Student: The binder covers a patch of helix, strand and loop on an HTH asnC-type domain-containing protein.

The target sequence is: MARGEGLDSADRRLLAALAADGRAKLSALAQTTGMCVSTVQNRVRKLEEAGVIAGYRALVDPAAVGRPISAFVEIYAEPDDEDGVPEILEGIEEVTACWSVAGEATHLVKISVADAQALDHVLSRIRAAVRTRTRITMVLRTHFERSAAATTPDQ

The starting minibinder, 86 residues long, is: SNLTLPELQRLKRRLKRIFNGQFKAMVDLHDRFRDAADKIEAGTAGNIDELKVLAASLKRQAARVNRGMNRTLDQLAETYDAIAAA

Backbone model:
Amino acid sequence: MARGEGLDSADRRLLAALAADGRAKLSALAQTTGMCVSTVQNRVRKLEEAGVIAGYRALVDPAAVGRPISAFVEIYAEPDDEDGVPEILEGIEEVTACWSVAGEATHLVKISVADAQALDHVLSRIRAAVRTRTRITMVLRTHFERSAAATTPDQ
Amino acid sequence: SNLTLPELQRLKRRLKRIFNGQFKAMVDLHDRFRDAADKIEAGTAGNIDELKVLAASLKRQAARVNRGMNRTLDQLAETYDAIAAA
Repeated sequence: MARGEGLDSADRRLLAALAADGRAKLSALAQTTGMCVSTVQNRVRKLEEAGVIAGYRALVDPAAVGRPISAFVEIYAEPDDEDGVPEILEGIEEVTACWSVAGEATHLVKISVADAQALDHVLSRIRAAVRTRTRITMVLRTHFERSAAATTPDQ
Repeated sequence: SNLTLPELQRLKRRLKRIFNGQFKAMVDLHDRFRDAADKIEAGTAGNIDELKVLAASLKRQAARVNRGMNRTLDQLAETYDAIAAA
């Protein structure tokens, strides 16, 4: 059962506030949401326990860590190989996301690399590991990227 | 395939060299597009209409290079299959 089906408006406000600032203190969340601190603490704990809050991560600029170039890779795996693709790709550091998709491709993958040599190396590893056809689309500019957050509609 | 194994290995090496050159062209276009787009967004450039024309041209060039990269990858995949069958 999806936890999101049981979210009330207070939970959605907390999730939106935490999505905007994962380092927000309980007192700041209380002020933002109009709840007392103990209520905020209990709700956040329940959202964490339920997996609605999947974790906390720093948002790191890929350019600052030497991987300024991103691309999407479409993978066209054979049916017998599809289930093994995510496990193999998880072992490749430059692969930052992997999805099963409903298009002609079987998987969509995001990579971040330092330069041309790194990209060539990663693509060679993907093909060797999955033994499949690939298609790349280079990212020219990231306009924004944010995690999913519950938004509170105007009511 | 009509190509011998040594001929297929040479074709593979040529295709990898072509791919690497295409990637270098893409990196240049990526950097130039990012720079133009950043100036447009910042609103500090004195000639924003020329920057918009440049950015659109760079994006079209990048699309052409990207399509070429995918064609080269398709040829590499075919070459690998032929090598495996030899």

How do they meet?

Tutor: Every structure and binding outcome here is a computational prediction, not an experimental measurement. The binder's first helix lies across target residues including I69, A116, M138, L140 and R141. Its second follows the target strand from R135 to M138 and reaches R127. Each variant is compared with the parent, meaning the best design so far.

Student: What does N66Y, in the second helix, do?

Tutor: It is predicted to bind far more weakly. The binder's N66 hydrogen-bonds to the target backbone at I136 and M138, while the tyrosine variant has no reliable placement. The ring probably cannot reproduce the small amide's bonds.

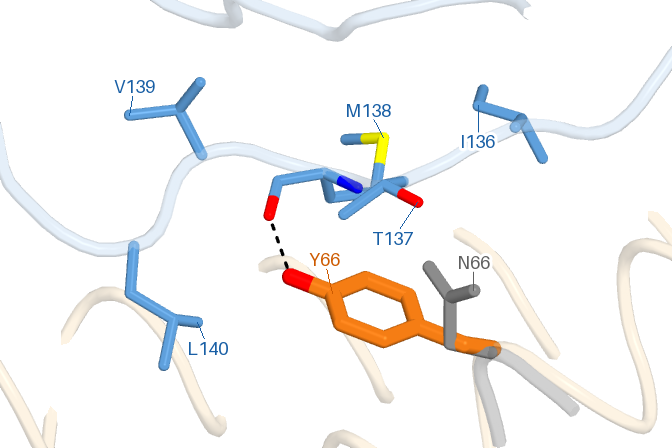
N66Y is shown near target residues I136 to L140, with the old side chain gray, the new one orange and the target's residues blue. Throughout, dashed lines are the polar contacts of just the one model drawn; the text counts only contacts that most of the models share.

Student: And N70L, one turn along?

Tutor: This variant is far inferior by the score. The binder's N70 rests against the target's R135 and hydrogen-bonds to the backbone of its I136. Leucine is similar in size but cannot make that bond, which may be why no convincing complex emerges.

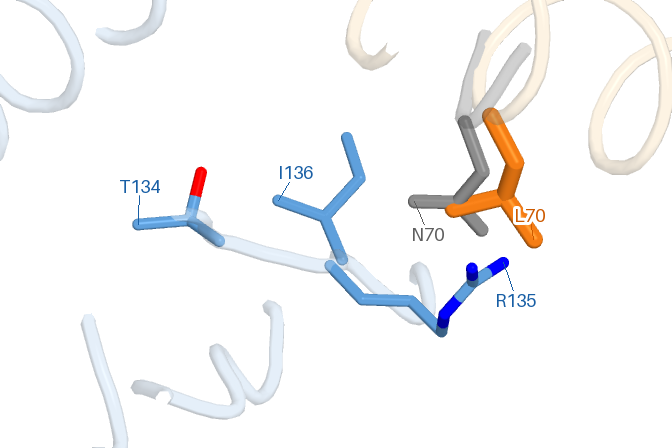
N70L is shown near target T134, R135 and I136, with the variant laid onto the parent's pose.

Student: What about M26F, in the first helix?

Tutor: It is predicted to bind more tightly and becomes the parent. Methionine touches the target's M138, whereas phenylalanine reaches both M138 and L140. The broader ring seems to cover more of this nonpolar surface.

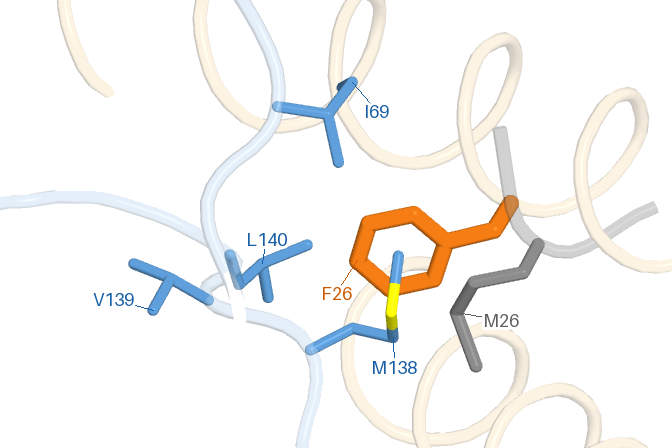
M26F appears beside target I69, M138, V139 and L140.

Student: How does N66W fare?

Tutor: It is predicted to diminish binding greatly. The parent's asparagine nestles against target M138 and bonds to the backbone there and at I136; with tryptophan, the binder's position is uncertain. As with tyrosine, a bulky ring appears unsuited to this strand edge.

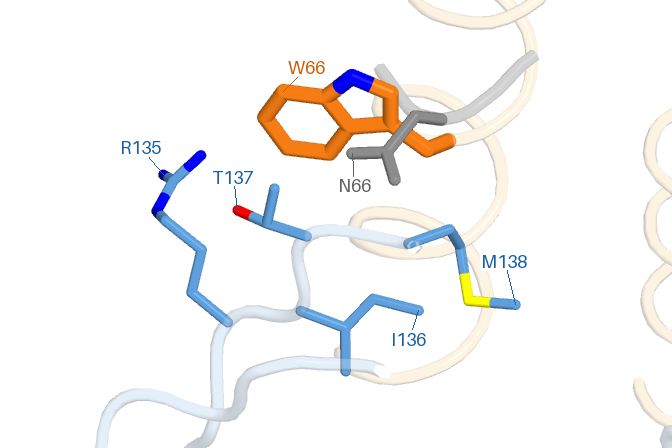
N66W is drawn with target residues R135 to M138.

Student: What happens with N70D?

Tutor: Predicted binding is about the same, so the parent stays. Aspartate keeps the backbone bond to target I136, leans against that residue and adds a salt bridge to R135. Elsewhere, the binder's D74 pairs with target R127, but its M69 and Y80 lose contacts, so gains and losses may cancel.

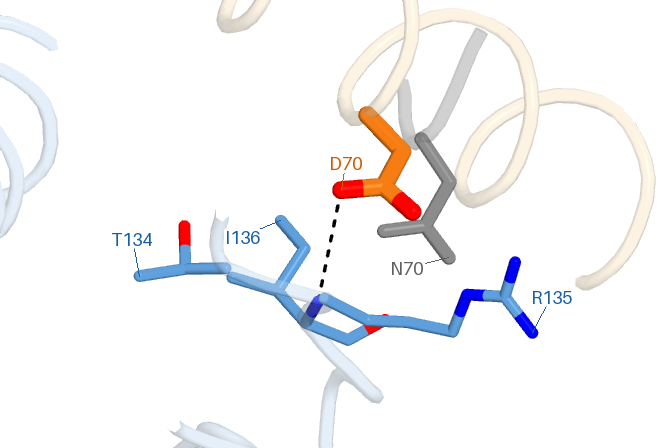
N70D is shown alongside target T134, R135 and I136.

Student: And F26R?

Tutor: By the score, it is far inferior. The ring that covers target M138 and L140 is gone, and the variant cannot be placed with confidence. Burying a charge against those nonpolar side chains is probably costly.

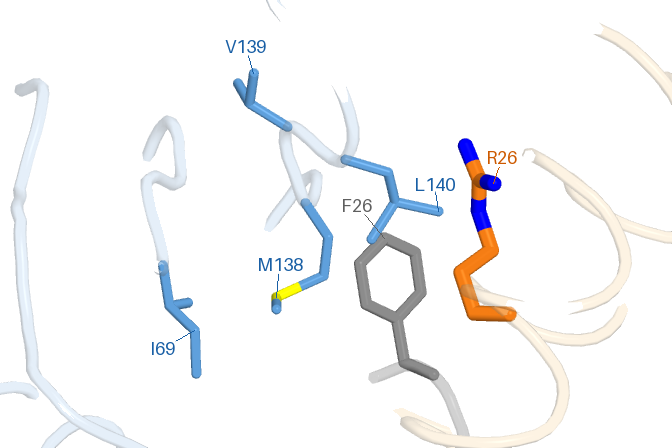
F26R appears with target I69, M138, V139 and L140.

Student: What does F33M, further along the first helix, do?

Tutor: It leaves predicted binding essentially unchanged and is not kept. Phenylalanine contacts target L140 and R141, methionine only L140. The binder's D38 also loses its salt bridge to R141, while its F26 gains target V139. A flexible nonpolar side chain seems adequate here.

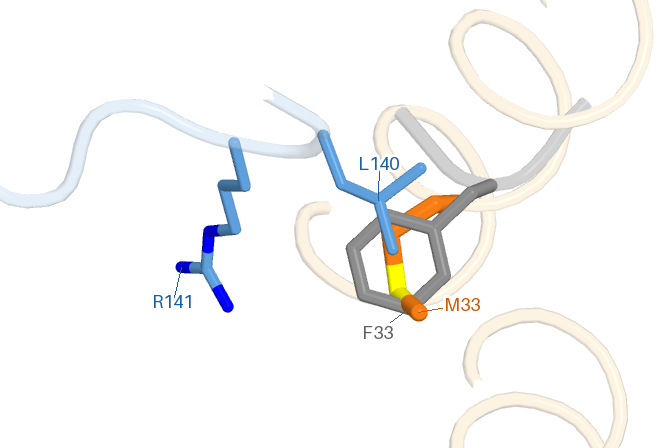
F33M is drawn beside target L140 and R141.

Student: How about H30K, in the same helix?

Tutor: This mutation is predicted to boost binding and joins M26F in the parent. Lysine lies against target I69 and L140 just as histidine does, so its own contacts do not explain the gain. Elsewhere, the binder's F19, F26 and A77 pick up target A116, V139 and R127 respectively, while its Y80 leaves R127.

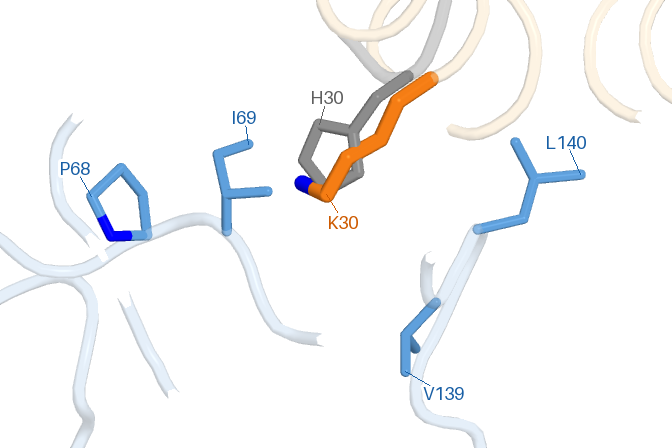
H30K is shown among target P68, I69, V139 and L140.

Student: What of F19L, earlier in that helix?

Tutor: The variant is superior by the score and becomes the parent. Phenylalanine meets A116 and L119 on the target helix, and leucine keeps only A116. The binder's F23 gains target A114, while its N20 eases away from A116. Perhaps the smaller side chain lets F23 settle better, though the contacts leave the cause unclear.

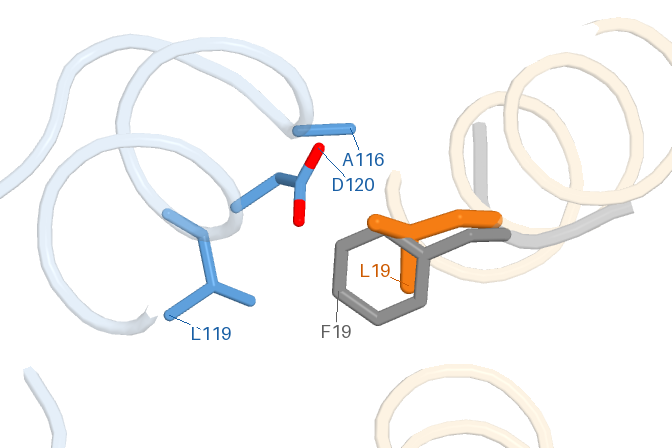
F19L appears next to target A116, L119 and D120.

Student: And A37M, toward that helix's far end?

Tutor: It is about level with the parent by the score, so alanine stays. Both side chains touch target R141, and the binder's A62 gains a contact with target L140. The extra length apparently adds little.

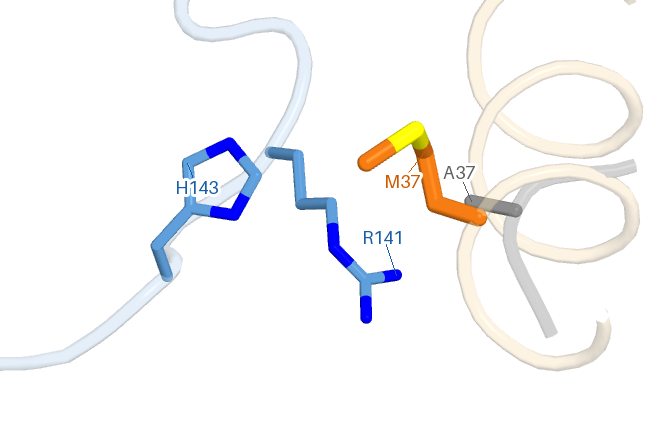
A37M is drawn with target R141 and H143.

Student: How does N20D, also in the first helix, compare?

Tutor: It is predicted to bind about as tightly and is not carried forward. Asparagine and aspartate both merely graze target A116, so the new charge probably has little to act on.

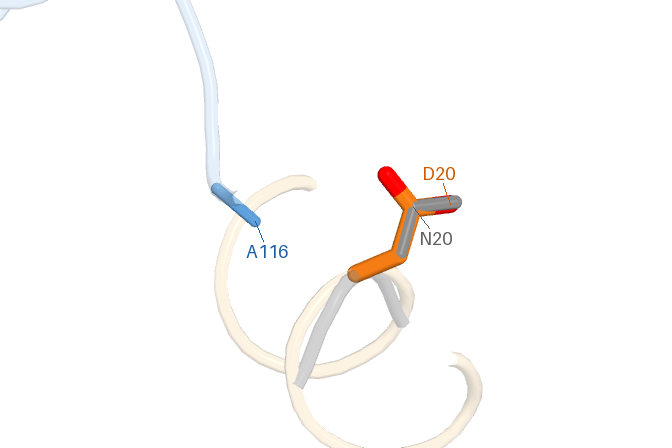
N20D is shown near target A116.

Student: What about F23D, a turn away?

Tutor: Binding is predicted to be far weaker. The binder's F23 sits among target I69, V113, A114, D115, A116, L119 and M138, and aspartate retains only A116. Despite some new contacts elsewhere, the binder's V27 and K30 also lose target I69, and its M69 loses I136. A short, charged side chain likely leaves this largely nonpolar pocket unfilled.

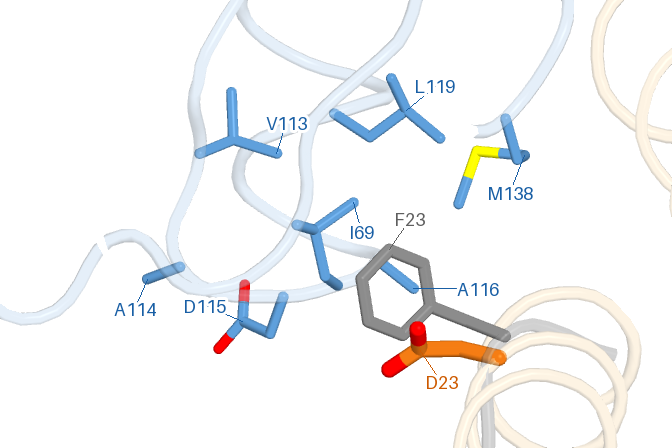
F23D appears with target I69, V113 to A116, L119 and M138.

Student: What does L76F do in the second helix?

Tutor: It is predicted to diminish binding sharply. Leucine and phenylalanine each only brush target D120, although the binder's Y80 loses its contact with that residue. So small a change in contacts does not readily explain so large a drop.

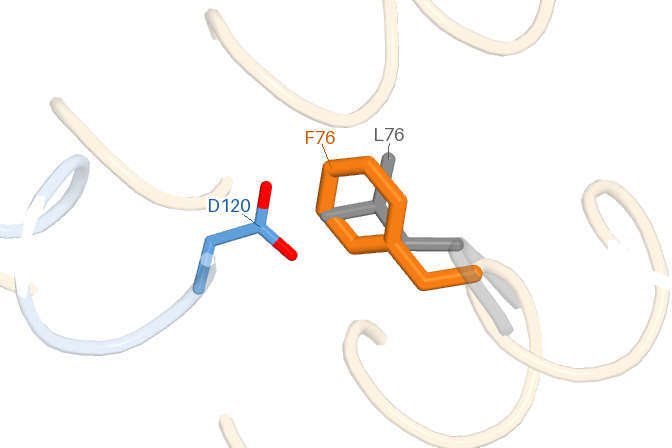
L76F is drawn beside target D120.

Student: And N70I?

Tutor: This variant is predicted to bind more weakly. Isoleucine still touches target R135 but loses asparagine's contact with I136, including the backbone hydrogen bond. Since aspartate is tolerated and leucine is not, that bond looks like the important feature.

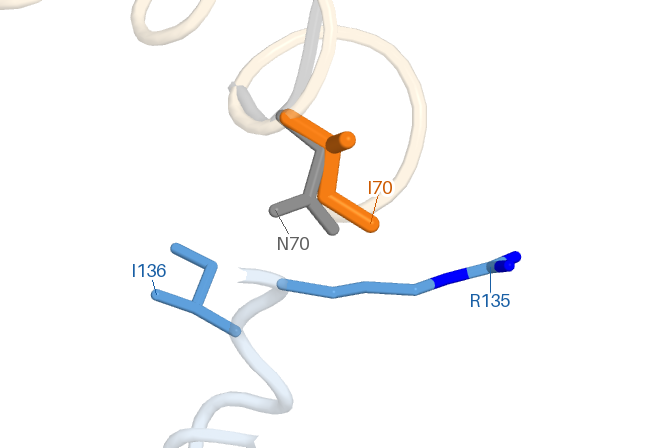
N70I is shown with target R135 and I136.

Student: How does K30R fare?

Tutor: The score hardly separates it from the parent, so lysine remains. Arginine keeps target L140 and trades I69 for a hydrogen bond to the backbone of P68. The binder's R34 gains target L140 and R141, but its F23 and F26 lose A114 and V139 respectively, which suggests an even exchange.

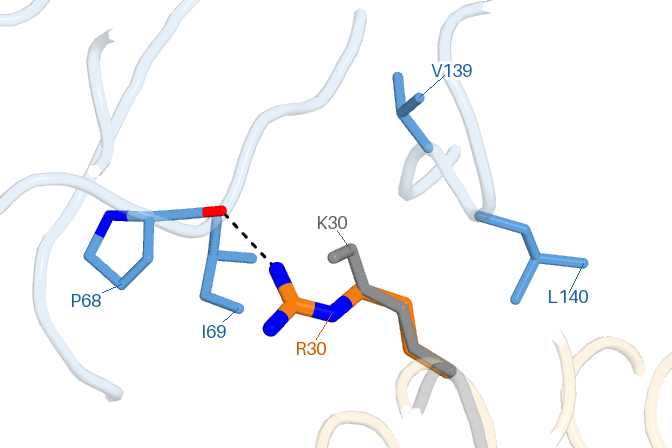
K30R appears among target P68, I69, V139 and L140.

Student: Which design is best overall?

Tutor: The one carrying F19L, M26F and H30K. It is predicted to bind far more tightly than the start, and its interface is modelled with confidence.

Its sequence is: SNLTLPELQRLKRRLKRILNGQFKAFVDLKDRFRDAADKIEAGTAGNIDELKVLAASLKRQAARVNRGMNRTLDQLAETYDAIAAA

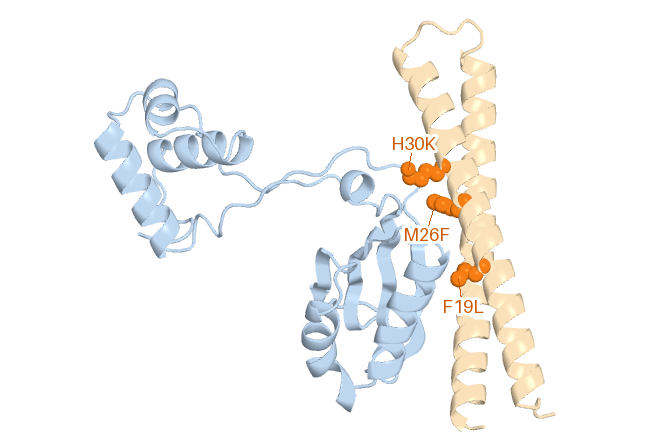
The whole final complex shows the target in pale blue and the binder in pale orange, with side chains that differ from the start as orange spheres.

Student: What does this target want from a binder?

Tutor: The predictions favor nonpolar coverage from the first helix and backbone hydrogen bonds from the second. The binder's F23 fills the pocket around target I69, L119 and M138, and its F26 covers M138 through L140. Leucine is preferred to phenylalanine at binder position 19, lysine or arginine suits 30, and phenylalanine or methionine serves at 33.

Along the target strand, the predictions favor small polar side chains on the binder: asparagine at 66, and asparagine or aspartate at 70. At the edges, the binder's D38 and E41 form salt bridges with target R141, and its D81 with R127, though no variant tests those residues directly.

The changes to avoid in the binder are charged replacements like aspartate at 23 or arginine at 26, large rings at 66, nonpolar side chains at 70 and, for less clear reasons, phenylalanine at 76.